The target was a bacterial protein containing a forkhead-associated (FHA) domain. The site lay across several of its strands and loops, where hydrophobic side chains sat among charged ones.

Target sequence: MAARRGASDDFSSEDAAPASGKHLDPTRAGSVKFGLEEAEESGDHAFHEIVTDIFRIGRDPESNLVLKNDTKTSRRHASIKRQGIRYILQDEGSSNGTLVNGAKITGPVDLKIGDTVTIGSREFKFTRNS

Starting design, a 72-residue minibinder: SLSVEELLREIRRIINKYRGTGENWEMLLEIVYLLERNGISEERVKIPERFYYAEEIDYDALYEEYARRLRQ

The binder's second helix supplied most of the initial contacts, meeting the target's Phe34, Ile85, Arg86 and the stretch from Asp110 to Ile113. All structures and changes in binding described here were computed, and none was measured. Each mutant was made from the current lead, the best design up to that point, and compared with it.

The first mutant changed Tyr33 to Asn in the binder's second helix. The tyrosine had hydrogen-bonded to the target's Asp110 and lain against both Asp110 and Lys112. The mutation was predicted to weaken binding, and no reliable complex emerged. Asparagine can donate a hydrogen bond, but it probably lacked the reach and broad surface of the ring.

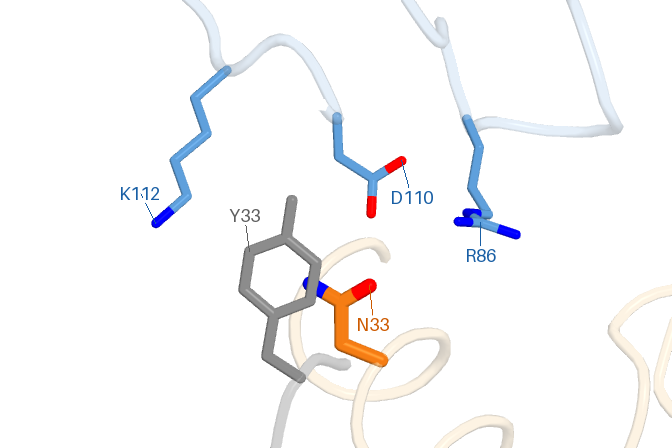
Tyr33 to Asn, with the old side chain in gray, the new one in orange and the target's Arg86, Asp110 and Lys112 in blue. The close-ups each come from a single predicted structure, whose polar contacts are dashed; the description keeps to bonds found in a majority of the models.

The second mutant combined Tyr33 to Glu, Glu43 to Lys and Tyr53 to Phe. Besides Tyr33 at Asp110, these positions had touched the target's Gln83 (Glu43, faintly) and Phe34 (Tyr53). It was a poorer predicted binder, and its placement was uncertain. A carboxylate facing Asp110 might have been repelled, though the three effects could not be separated.

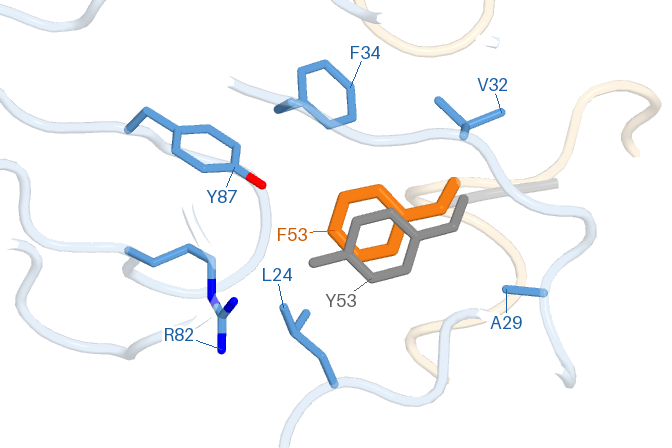
Tyr53 to Phe, overlaid on the earlier pose near the target's Val32, Phe34 and Tyr87.

Glu55 to Phe altered a binder loop residue that had rested on the target's Gly30. This mutation was expected to enhance affinity, and the mutant became the current lead. The ring extended the contact to the target's Ser31 and Val32, plausibly because a flat, nonpolar group covered this loop better than a carboxylate that preferred water.

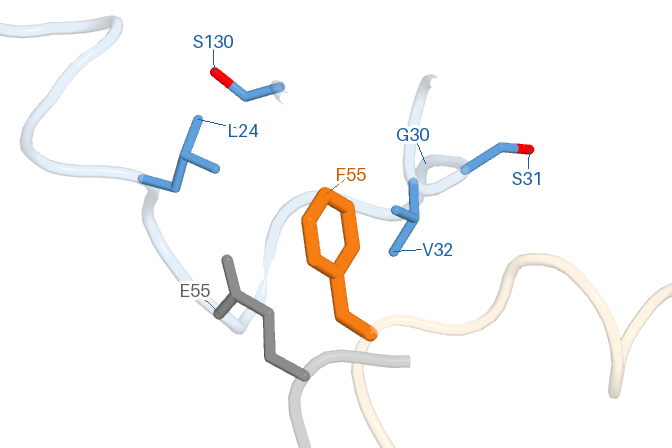
Glu55 to Phe beside the target's Gly30, Ser31 and Val32.

Trp25 to His came next, in the second helix. The tryptophan had contacted the target's Phe34, Ile85, Lys112, Ile113 and Phe126, and hydrogen-bonded to the Ile85 backbone. The mutant came out ahead in the prediction and was carried forward. Histidine gave up Lys112 and Phe126 but retained the rest, including the hydrogen bond. Fewer contacts did not explain a gain, although the smaller ring may have fitted more comfortably.

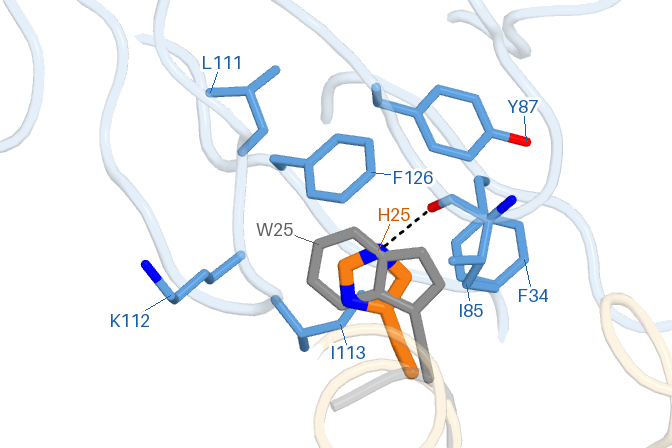
Trp25 to His among the target's Phe34, Ile85, Ile113 and Phe126, with the old binder overlaid on the new pose.

Another mutant paired His25 to Gln with Phe55 to Glu, replacing the rings that met the target at Phe34, Ile85 and Ile113 and from Gly30 to Val32. It was predicted to impair binding severely. Gln25 kept the partners and hydrogen bond of histidine, while Glu55 lost Ser31. Undoing the earlier gain at position 55 probably contributed, but the share due to glutamine remained unknown.

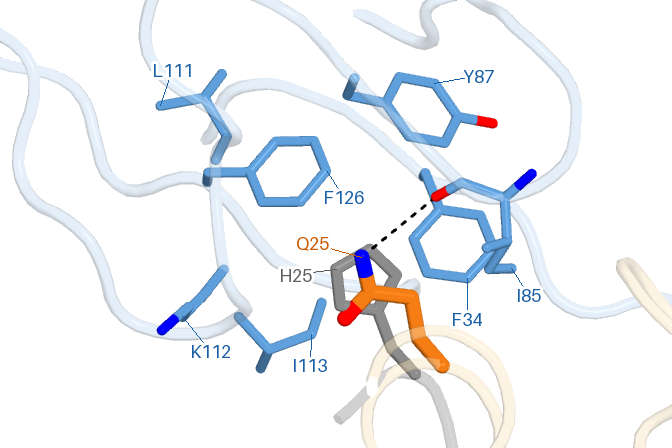
His25 to Gln near the target's Phe34, Ile85 and Ile113.

The binder's Val32 to Ile enlarged a second-helix residue that had only grazed the target's Ile85 and Arg86. Predicted binding was essentially unchanged, and valine stayed. Isoleucine settled against Arg86, but the added contact apparently mattered little.

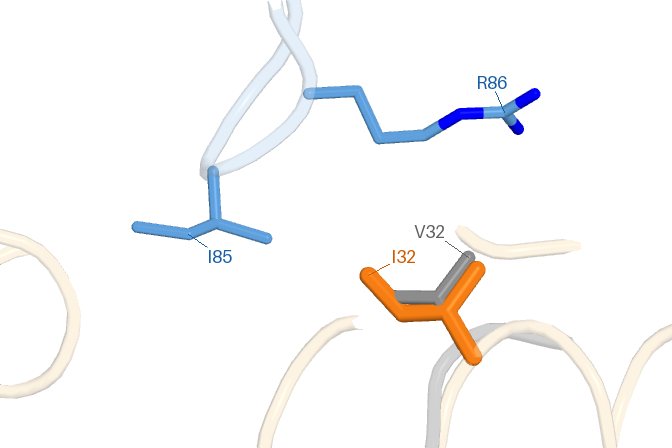
The binder's Val32 to Ile beside the target's Ile85 and Arg86.

Glu26 to His affected the same helix. In the current lead the glutamate merely brushed the target's Ile113, although in the starting design it had formed a salt bridge with Arg128. The mutation was expected to reduce affinity sharply, and the binder could not be placed with confidence. So faint a contact did not account for this; the negative charge may have been useful near the target's Lys112 and Arg128.

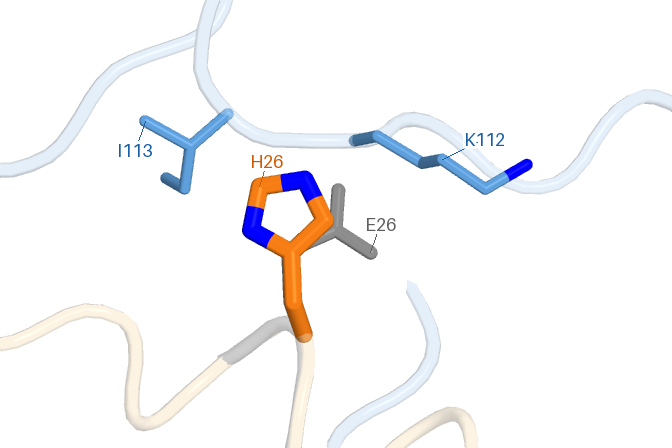
Glu26 to His, overlaid on the earlier pose near the target's Lys112 and Ile113.

Glu23 to Asp was then combined with Leu28 to Phe. Glu23, in a loop, had no lasting contact with the target, whereas Leu28, in the second helix, leaned on its Ile85. The result was a better predicted binder and became the current lead. Asp23 remained free, Phe28 stayed on Ile85, and Phe55 now reached the target's Asn129. A larger nonpolar face may have suited Ile85, but neither mutation was tested alone.

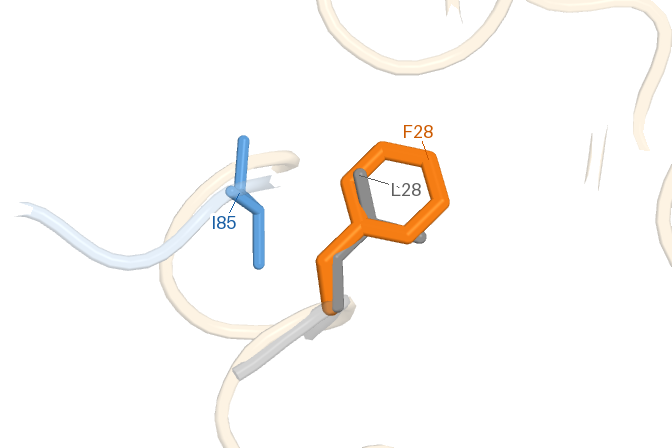
Leu28 to Phe against the target's Ile85.

The following mutant carried Tyr33 to Leu and Tyr53 to Phe. Tyr33 still bonded to the target's Asp110, while Tyr53, in the third helix, lay on Phe34 and shared a backbone hydrogen bond with the target's Val32. The pair came out behind in the prediction. Phe53 preserved both interactions, but Leu33 lost Asp110 and scarcely met Arg86. Elsewhere, the binder's Val32 gained contact with Arg86, and its Glu49 formed a salt bridge with Arg82. The missing bond to Asp110 was the likelier cause of the decline.

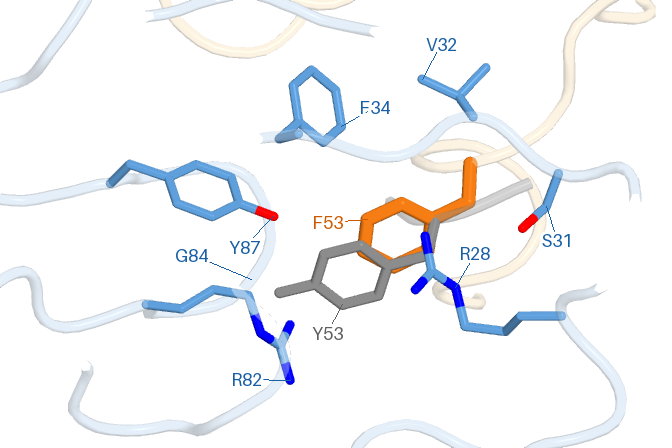
Tyr53 to Phe near the target's Val32, Phe34 and Arg82.

Tyr52 to Leu, Ala54 to Trp and Phe55 to Lys were made together. Tyr52 had covered the target's Gly84 and Ile85, Ala54 had skimmed its Val32, and Phe55 had spanned Gly30 to Val32 and Arg128 to Ser130. The combination was predicted to weaken binding greatly. The binder shifted: Leu52 kept only Ile85, Trp54 met the target's His23 and Ala29, and Lys55 touched only Ser130, bonding to its backbone. The binder's Leu29 also came against Arg86. These new contacts probably could not replace the coverage of the two lost rings.

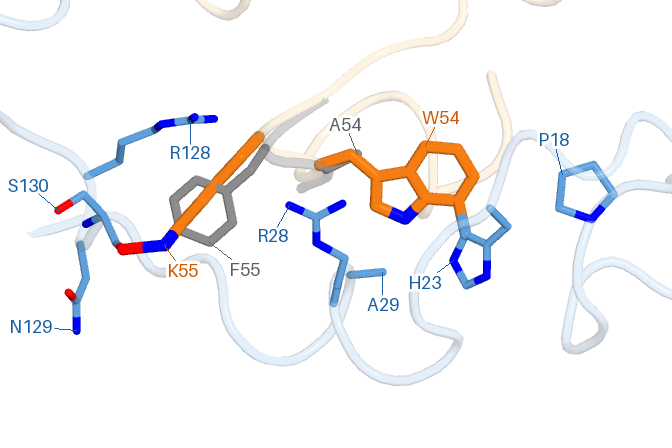
Phe55 to Lys and Ala54 to Trp near the target's His23, Ala29 and Ser130, with the old binder overlaid on the new pose.

Leu29 to Glu was tried with Tyr53 to Phe. The second-helix leucine had lightly touched the target's Ile85, Arg86, Leu111 and Lys112, and Tyr53 had engaged its Val32 and Phe34. This was a much poorer predicted binder, with no dependable pose. Since Phe53 had previously kept its contacts, suspicion fell on Glu29, whose charge may have been costly to bury beside nonpolar groups.

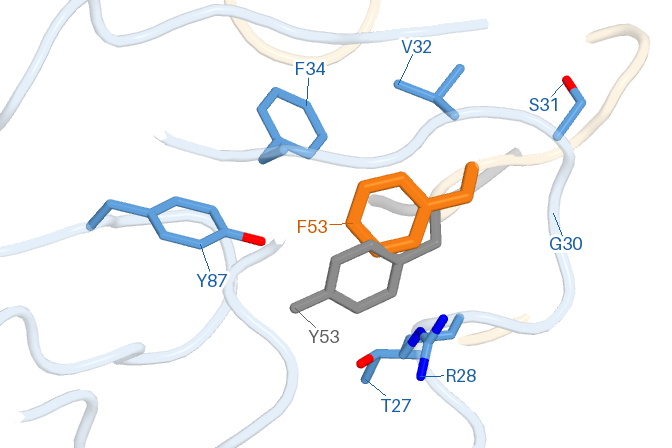
Tyr53 to Phe near the target's Ser31, Val32 and Phe34.

Ala54 to Ser added a hydroxyl to a loop residue in marginal contact with the target's Val32. It was predicted to impair binding markedly. Serine made the same glancing contact, the binder's Gly22 gained a backbone hydrogen bond to Arg128, and Phe55 lost Asn129. Such small differences did not readily explain the size of the effect.

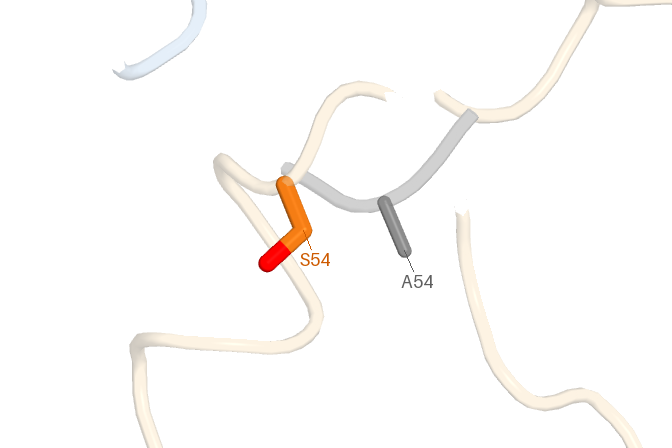
Ala54 to Ser, with no target residue close enough to be drawn.

A further mutant brought together Glu43 to Lys, Tyr53 to Phe and Ala54 to Ser. Glu43 by then had no steady partner, Tyr53 engaged the target's Val32 and Phe34, and Ala54 just reached that valine. The combination was predicted to strengthen binding, and all three mutations were retained. Contacts at these positions were unchanged, but the binder's Val32 again met Arg86 and its Glu49 again paired with Arg82. Both gains had accompanied Phe53 before, hinting that removing the hydroxyl let the binder settle differently. No single mutation could be credited, and the effect of Ser54 evidently depended on its context.

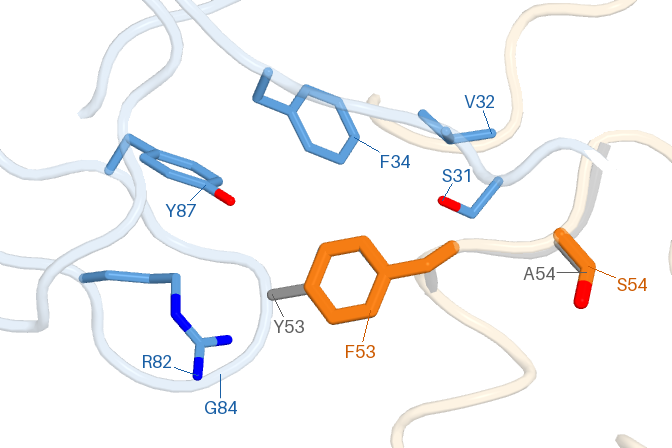
Tyr53 to Phe and Ala54 to Ser near the target's Val32, Phe34 and Arg82.

Tyr33 to Val replaced the ring that lay on the target's Asp110 and hydrogen-bonded to it. The mutant fell far behind in the prediction and yielded no trustworthy complex. Like asparagine, glutamate and leucine, valine presumably could not combine a broad surface with a hydrogen-bond donor at the required distance.

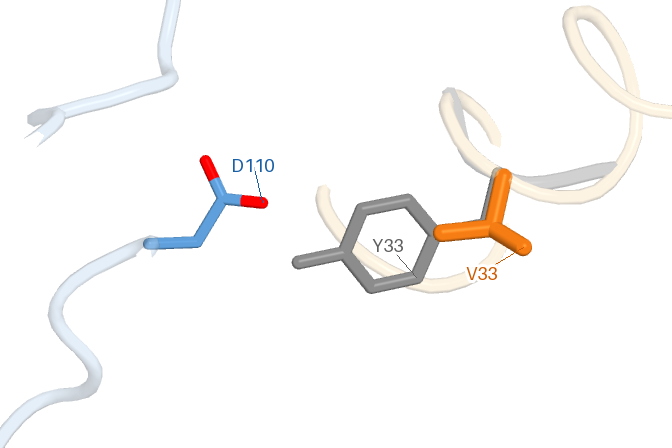
Tyr33 to Val, overlaid on the earlier pose beside the target's Asp110.

Glu36 to Tyr was paired with Glu42 to Val. Glu36, in the second helix, had formed a salt bridge with the target's Arg86, while Glu42, in a loop, had brushed Gln83 and Gly84. The mutations were expected to reduce affinity substantially, and the pose was left unresolved. Losing the salt bridge was a plausible cause, though Val42 may have contributed.

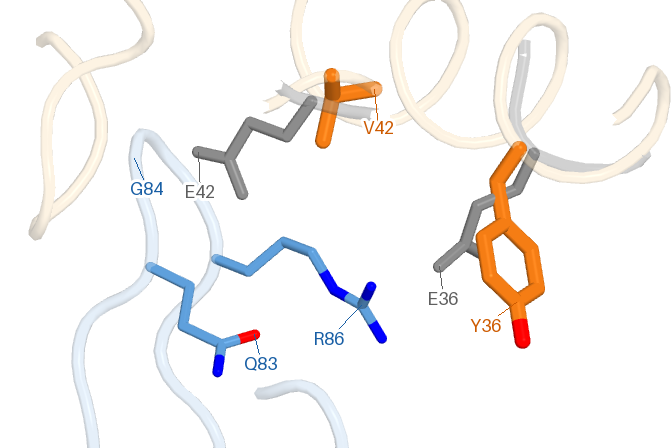
Glu36 to Tyr and Glu42 to Val, overlaid on the earlier pose near the target's Gln83, Gly84 and Arg86.

His25 to Asn, Glu42 to Asn and Tyr52 to His formed the next mutant. All three old residues had met the target between Gln83 and Ile85, Glu42 only faintly; His25 had also bonded to the Ile85 backbone and touched Phe34 and Ile113. Binding was predicted to weaken greatly, and no convincing arrangement was found. Smaller, polar side chains may have covered Ile85 poorly, but the individual effects were unresolved.

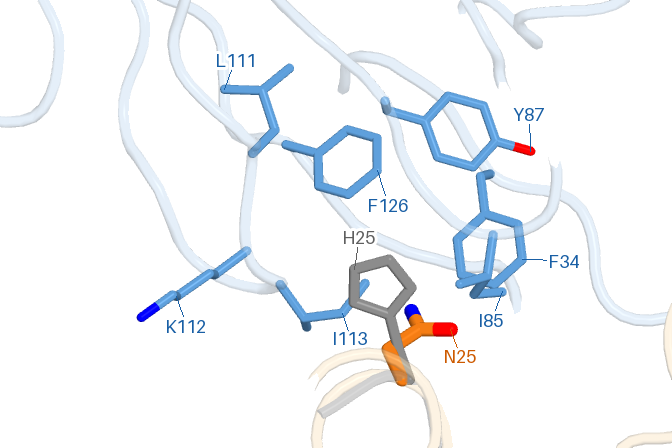
His25 to Asn, overlaid on the earlier pose among the target's Phe34, Ile85 and Ile113.

The best design overall was therefore the one that had gained Lys43, Phe53 and Ser54 on top of Asp23, His25, Phe28 and Phe55. It was a far better predicted binder than the starting design, and its interface was modelled with confidence.

Final design: SLSVEELLREIRRIINKYRGTGDNHEMFLEIVYLLERNGISEKRVKIPERFYFSFEIDYDALYEEYARRLRQ

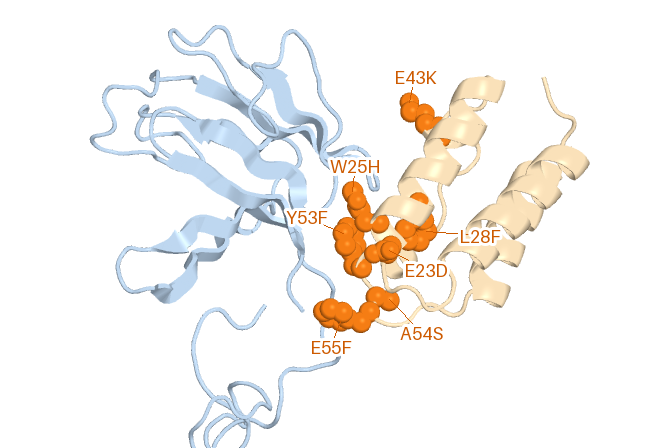
The final complex, with the target in pale blue, the binder in pale orange and side chains that differ from the start as orange spheres.

The predictions favored a binder that surrounded the target's Ile85 and Phe34 with rings. At position 25, histidine did better than tryptophan while still bonding to the Ile85 backbone. Phe28 and Tyr52 also covered Ile85, and Phe53 lay on Phe34 and bonded through its backbone to the target's Val32. Position 55 was better served by phenylalanine than by glutamate, spreading from Gly30 to Val32 and over Asn129 and Ser130.

Around this center, the predictions favored tyrosine at position 33 for Asp110, acids at 36 and 49 for Arg86 and Arg82, and aliphatic side chains at 29 and 32 against Arg86. They argued most directly against replacing Tyr33 with a smaller residue, exchanging Glu26 for histidine or introducing Ser54 alone. Less directly, since these mutations came in groups, they warned against a charge at 29, removing the acid at 36, and trading the rings at 25 and 52 for smaller side chains.